A nanobody against an Enterococcus ImmA/IrrE family metallo-endopeptidase

The nanobody covered a largely helical surface of this Enterococcus protein, where hydrophobic side chains mingled with acids and amides, and it reached both ends of the target chain. Structures and outcomes were all computed predictions, with nothing measured in a lab.

Target: MDNIEDLLKENGIDVEITNIESEGFYLPKLRTIFINQNLDELEQKKVLLHESRHALSHNELISLYSKTVFHSKMEDEANRFMIEVLLQDYMNLFALSVDQINYMKFMDYYGIGYDCEEYIKKLLVNYVTSSMYLNVI

Starting nanobody: EVQLVESGGGLVQPGGSLRLSCVGSGRGFFLYLVGWYRQAPGQEPEFLARISLTGVTAYADSVKGRFTISRDLAKSTVYLQMDYLKPEDTAVYYCNAHRISTGENAWGQGTQVTVSS

Structure prediction before any mutation:
């Protein structure tokens, strides 16, 4: 968590863990990510990673935020960012290569919802195809 | 597309230390899983260490306790601190950046480490 928190601080983005109704959100005017203090550590990590994408992309996409289509795209990007980072962590925690990842076990470990299943499966298939040259060096 | 430049290799005596640097440039470098590999002549490449965006690390058993991977996100740099070097550590050391979402692998040109009296 220190690396992502350093990146957020570098970009002037604060993180506040406090009592809120939702799991978390980013407020652009305050440049602050709010995380529900009642979530467990794993869920807080998921929320932090999800909201970090919104916060880091804010200035690039703010002019487009008023359109429903672009708002929906911002949520998809945040989920994909979260999943990419969690896959990196999962691989290191369990000493796995990408081709050794069971997507159902990964999703169960982090409590990732069904909405992300297709994306995770596509990621792992694309990696195997593209990484055929990993051992060429 | 990311580009990687390794530095810090050289000649060192057994028991010595070196710190390798991998400077990354290009769009989204911080999203990459970054690691170090080495290859001695006639051998398969050997994984050494890797670090995630959140700082979670993994090490090969052969270097655990002697090598330490770290990163400085502000400088777009990943380091490999190598202590208690042995002649068997002699190899070309490569930085690798891997993007899971695209399958992209970027490799540096390598930096030679030679451990010899």
């Amino acid at each position: 968590m220190d690396n992502i928190e350093d990146l957020l601080k570098e970009n002037g983005i604060d993180v506040e863990i406090t009592n809120i109704e939702s799991e978390g959100f980013y407020l652009p005017k305050l440049r602050t990510i709010f995380i529900n203090q009642n979530l467990d550590e794993l869920e807080q990590k998921k929320v932090l990673l999800h909201e970090s994408r919104h916060a880091l992309s804010h200035n690039e996409l703010i002019s487009l935020y008023s359109k429903t289509v672009f708002h929906s795209k911002m949520e998809d990007e945040a989920n994909r960012f979260m999943i990419e980072v969690l896959l990196q962590d999962y691989m290191n925690l369990f000493a796995l290569s990408v081709d050794q990842i069971n997507y159902m076990k990964f999703m169960d470990y982090y409590g990732i919802g069904y909405d992300c299943e297709e994306y995770i499966k596509k990621l792992l298939v694309n990696y195997v195809t593209s990484s055929m040259y990993l051992n060429v060096i | 597309e990311v580009q990687l430049v390794e530095s810090g290799g050289g000649l060192v005596q057994p028991g010595g230390s070196l710190r390798l640097s991998c400077v990354g440039s290009g769009r989204g470098f911080f999203l990459y899983l970054v690691g170090w590999y080495r290859q001695a002549p006639g051998q398969e490449p050997e994984f050494l260490a890797r670090i995630s965006l959140t700082g979670v690390t993994a090490y090969a058993d052969s270097v655990k306790g002697r090598f330490t991977i770290s990163r400085d996100l502000a400088k777009s740099t990943v380091y490999l601190q190598m202590d208690y070097l042995k002649p068997e550590d002699t190899a070309v050391y490569y930085c690798n950046a891997h993007r899971i979402s695209t399958g992209e692998n970027a490799w540096g040109q390598g930096t030679q480490v030679t451990v010899s009296s």

Numbering runs sequentially along each chain, without an antibody scheme. Each mutant was built from and compared with the reference, the best design up to that point. Mutations always refer to the nanobody.

Ala58Leu changed a CDR2 residue that lay against the target's Asn92. Predicted affinity increased, and the mutant became the reference. Leucine kept that contact and also reached the target's Ala95, so the larger side chain probably covered a little more hydrophobic surface.

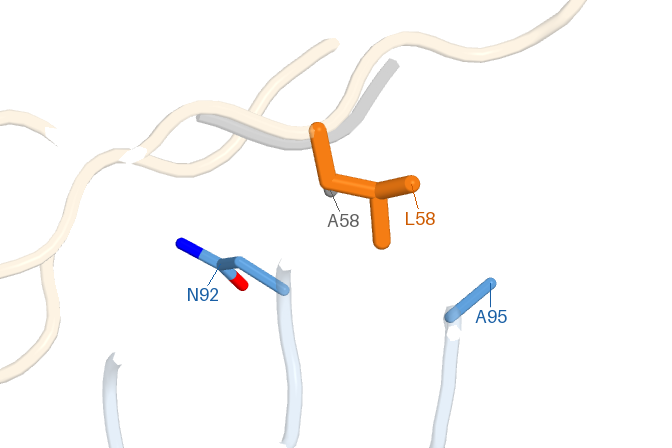
Ala58Leu near the target's Asn92 and Ala95, with the old side chain gray, the new one orange and target residues blue. Each close-up shows one of several predicted models, with close polar atoms joined by dashes; the text follows the consensus of the predictions, so the two can differ.

His98Gln, in CDR3, replaced a ring that rested against the target's Tyr127 and hydrogen-bonded to it. Predicted affinity was essentially unchanged, and histidine stayed. Glutamine preserved the hydrogen bond without the packing, suggesting that the histidine ring itself added little.

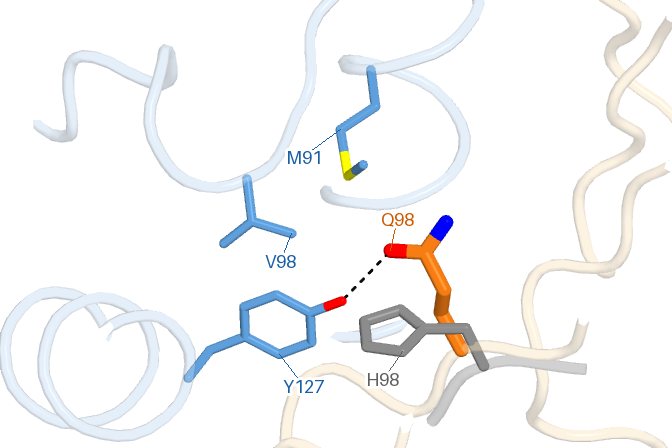
His98Gln with the target's Met91, Val98 and Tyr127.

Leu33Asn altered a CDR1 side chain nestled against the target's Gln88 and Met91. The mutant was predicted to bind far more weakly and was dropped. The model could not place it reliably, so its contacts were unknown, but a small polar amide would plausibly be a poor partner for methionine.

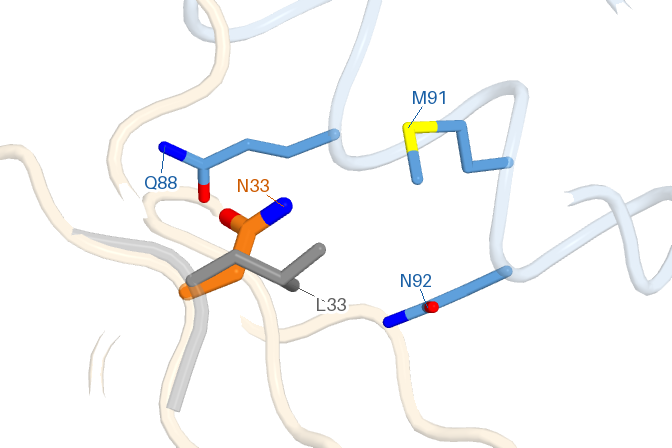
Leu33Asn laid onto the reference pose, near the target's Gln88, Met91 and Asn92.

Val56Pro affected a CDR2 residue that touched the target's Asp89, Asn92 and Leu93, with a backbone hydrogen bond to Asn92. Predicted affinity decreased, so valine was retained. Proline kept the hydrogen bond and the Asp89 contact but lost the other packing. That loss may have outweighed new contacts between the nanobody's Thr54 and the target's Lys45.

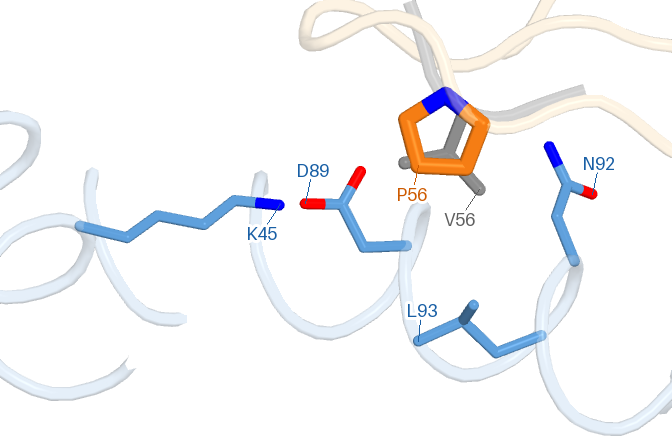
Val56Pro among the target's Lys45, Asp89, Asn92 and Leu93.

Leu58Val shortened the side chain lying across the target's Asn92 and Ala95. Predicted affinity held steady, and the reference kept leucine. Valine reached both residues too, so a modest step up from alanine seemed sufficient.

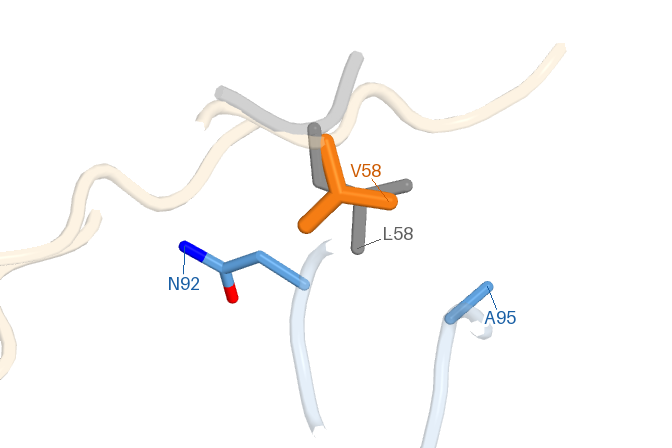
Leu58Val beside the target's Asn92 and Ala95.

Thr57Val and Ser101Ala came together. Thr57 in CDR2 only grazed the target's Asn92, while Ser101 in CDR3 hydrogen-bonded to the target's Glu84 through both backbone and side chain. The mutant was predicted to bind about as tightly as the reference and was not adopted. Val57 remained peripheral, and Ala101 touched Glu84 without hydrogen bonding. Those bonds therefore appeared dispensable, unless the two mutations offset each other.

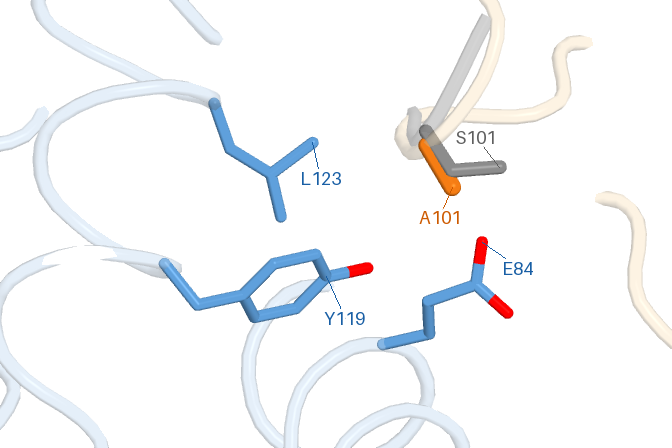
Ser101Ala near the target's Glu84, Tyr119 and Leu123.

Gly28Asn changed a CDR1 residue with no consistent target contact. Predicted affinity increased, making this the new reference. Asparagine made no lasting contact either, so the contacts did not explain the gain. Replacing a flexible glycine might have influenced the loop's shape.

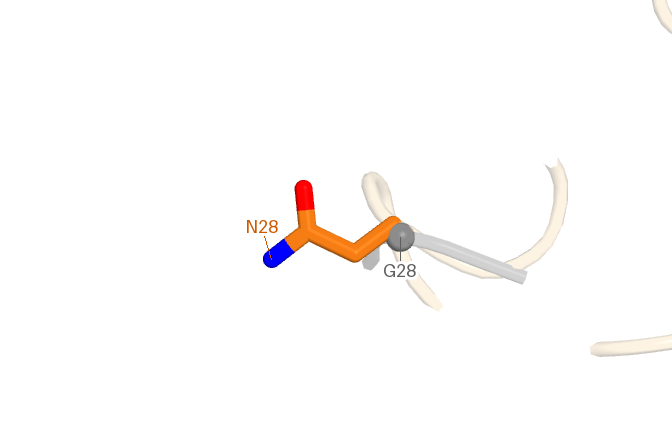
Gly28Asn, with no target residue close enough to draw.

His98Phe was paired with Glu104Val, both in CDR3. His98 touched and hydrogen-bonded to the target's Tyr127, whereas Glu104 had no regular partner. This mutant was predicted to bind more tightly, and both mutations were carried forward. Phe98 lay against the target's Val98, Tyr127 and Ile137, and the backbones of the nanobody's Ile100 and Gly103 gained hydrogen bonds to Tyr127. Val104 stayed off the interface, and the framework's Trp107 lost touch with Ile137. Broader hydrophobic contact, which glutamine had not offered, was a plausible cause, but neither mutation was tested alone.

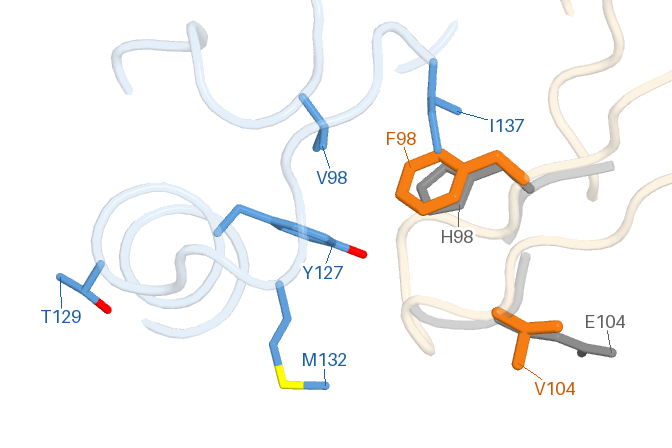
His98Phe and Glu104Val, with target residues including Val98, Tyr127 and Ile137.

Leu33Tyr put an aromatic ring where leucine met the target's Gln88 and Met91. Predicted affinity decreased sharply, and leucine stayed. Tyrosine kept both contacts and even added packing and a hydrogen bond with the target's Asn92, but the nanobody's Ile100 lost its contact with Met91. Taken with the asparagine result, this suggested a site suited to a medium-sized nonpolar side chain. Extra contacts did not guarantee a better fit.

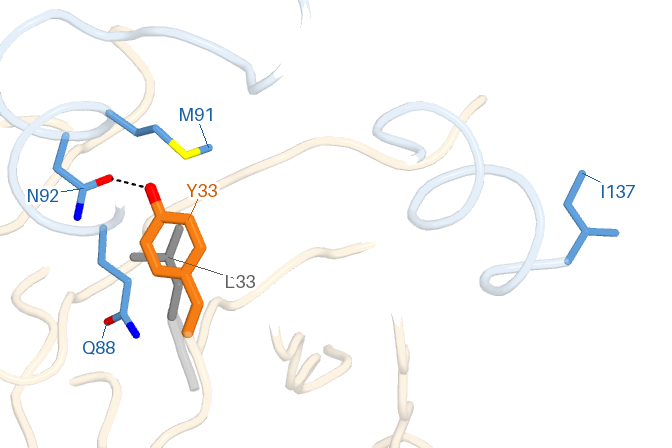
Leu33Tyr with the target's Gln88, Met91, Asn92 and Ile137.

Phe30Tyr in CDR1 accompanied Leu53Arg in CDR2. Both original residues leaned on the target's Phe81. Leu53 also touched the target's Ile4 and Val85, and its backbone hydrogen-bonded to Gln88. The double mutant was predicted to bind much more weakly and was discarded. No trustworthy arrangement of the complex emerged. Placing a charge in this hydrophobic patch could have been costly, although the added tyrosine hydroxyl might also have contributed.

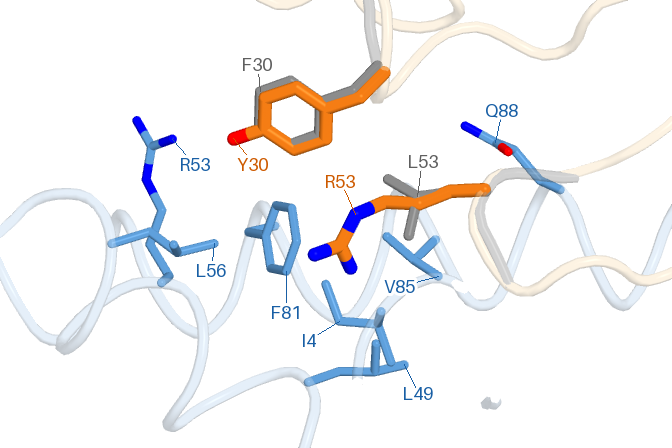
Leu53Arg and Phe30Tyr laid onto the reference pose, with target residues including Ile4, Phe81, Val85 and Gln88.

Thr57Gln lengthened the residue that just brushed the target's Asn92. Predicted affinity scarcely moved, and the reference stood. Glutamine made equally marginal contact, as valine had, consistent with a tolerant position at the rim of the interface.

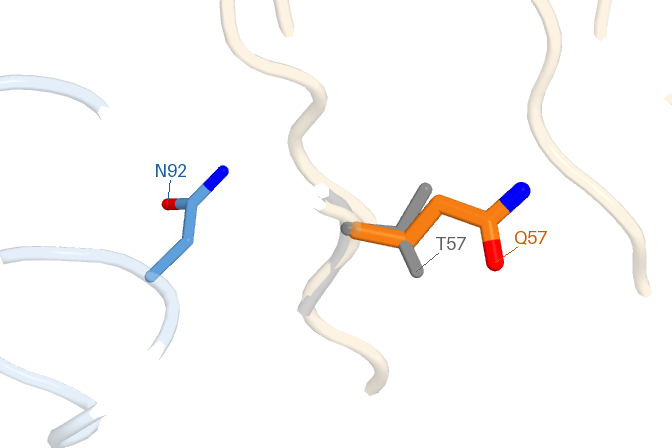
Thr57Gln beside the target's Asn92.

Ser52Ala and Thr54His removed neighboring CDR2 hydroxyls. Both original residues touched and hydrogen-bonded to the target's Asp89. Ser52 also met the target's Gln88, and Thr54 lay against its Met1, joined backbone to backbone by a hydrogen bond. Predicted affinity decreased, and neither mutation was kept. Ala52 retained only Gln88, while His54 touched the target's Lys45 instead of its former partners. Depriving the Asp89 carboxylate of these donors was a likely cause, though the cost could not be divided between the mutations.

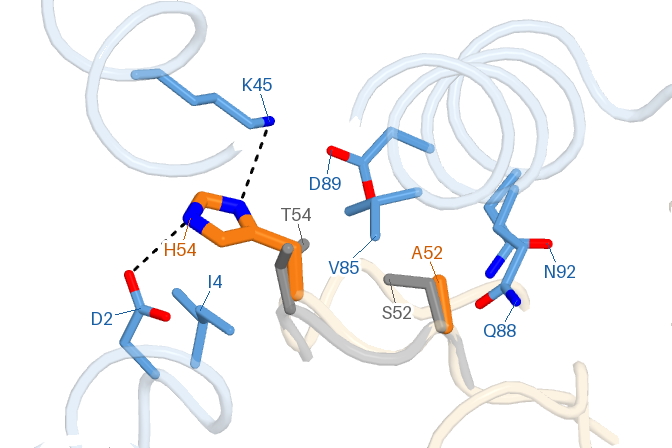
Thr54His and Ser52Ala, with target residues including Lys45, Gln88 and Asp89.

Arg50Tyr replaced a CDR2 arginine that hydrogen-bonded to the target's Asn92 and to the backbones of its Met91, Leu96 and Ile137, while also resting against Ile137. A large decrease in predicted affinity followed, so arginine remained. The mutant's position on the target was too uncertain to interpret. Arginine's guanidinium group can donate hydrogen bonds in several directions, which a tyrosine hydroxyl probably could not reproduce.

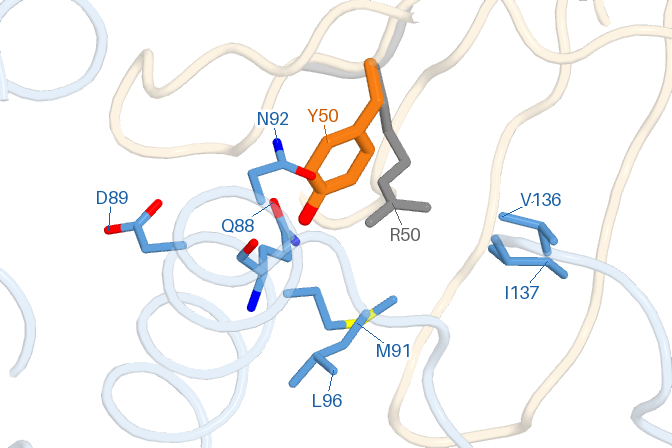
Arg50Tyr laid onto the reference pose, with target residues including Met91, Asn92, Leu96 and Ile137.

Arg50Trp exchanged the same arginine, with its bonds to the target's Met91, Asn92, Leu96 and Ile137, for a larger ring system. This mutant was also predicted to bind far more weakly and was set aside. Again the model found no dependable placement. Both aromatic replacements suggested that bulk could not substitute for arginine's reach, charge and hydrogen bonding.

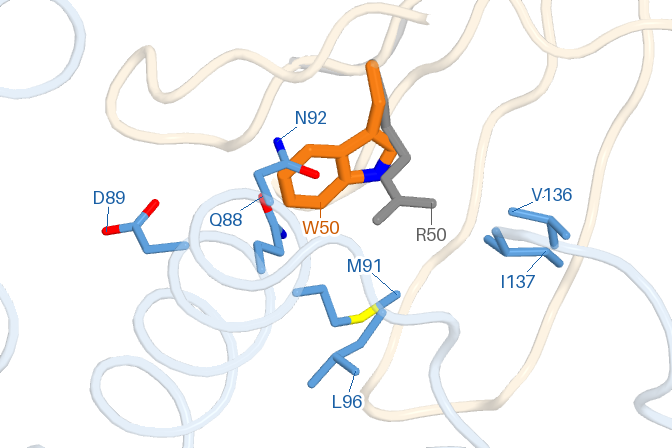
Arg50Trp laid onto the reference pose, with target residues including Met91, Asn92, Leu96 and Ile137.

Ser52Val changed the small residue that touched the target's Gln88 and Asp89 and hydrogen-bonded to Asp89. Predicted affinity decreased steeply, leaving the reference unchanged. Valine touched only Gln88, and the nanobody's adjacent Leu53 lost its contacts with the target's Phe81 and Val85 and its backbone bond to Gln88. Like alanine, valine lacked the hydroxyl, but its branching may also have displaced the loop, which would explain a greater loss than in the alanine-containing double mutant.

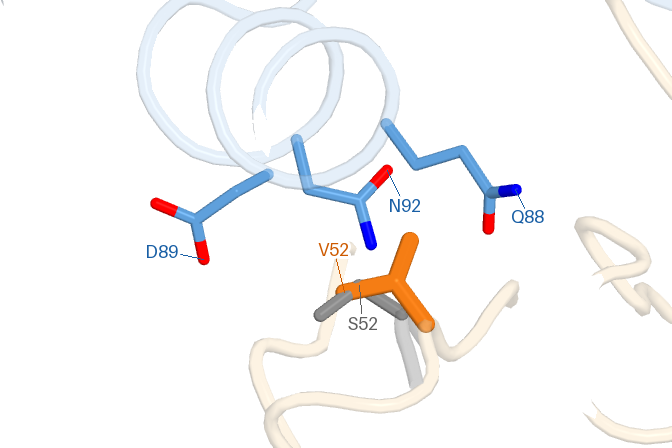
Ser52Val among the target's Gln88, Asp89 and Asn92.

The best design overall combined Gly28Asn, Ala58Leu, His98Phe and Glu104Val. It was predicted to bind far more tightly than the starting nanobody, although confidence in its modelled interface was only moderate.

Final nanobody: EVQLVESGGGLVQPGGSLRLSCVGSGRNFFLYLVGWYRQAPGQEPEFLARISLTGVTLYADSVKGRFTISRDLAKSTVYLQMDYLKPEDTAVYYCNAFRISTGVNAWGQGTQVTVSS

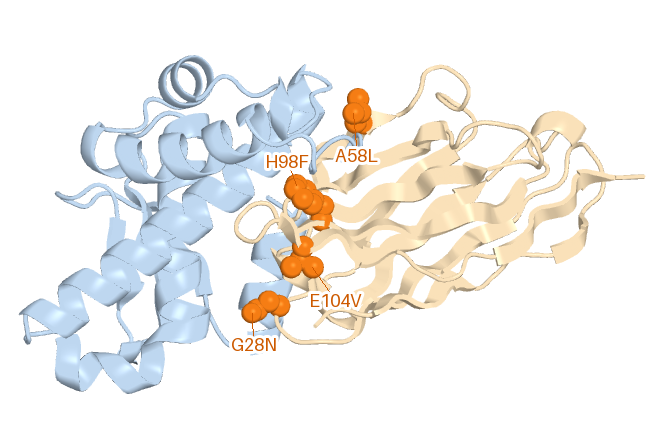
The final complex, with the target pale blue, the nanobody pale orange and side chains that differ from the start as orange spheres.

For this target, the predictions favored a binder that gripped the helix running from the target's Phe81 to Leu93 with well-placed hydrogen bond donors and fitted nonpolar side chains. The clearest preferences were Arg50 for the target's Asn92 and nearby backbone, a small hydroxyl at nanobody position 52 for the target's Asp89, and Leu33 against the target's Met91. They also favored Val56 beside the target's Leu93, and leucine or valine at position 58 to reach the target's Ala95.

Evidence from paired mutations, which was less specific, supported keeping the nanobody's Thr54, keeping Phe30 and Leu53 on the target's Phe81 patch, and adopting Phe98 with Val104. Asn28 was favored for unclear reasons, while position 57, and probably 101, tolerated change. The predictions argued against aromatics at position 50, asparagine or tyrosine at 33, valine at 52, proline at 56, and added polarity at 30 and 53 together.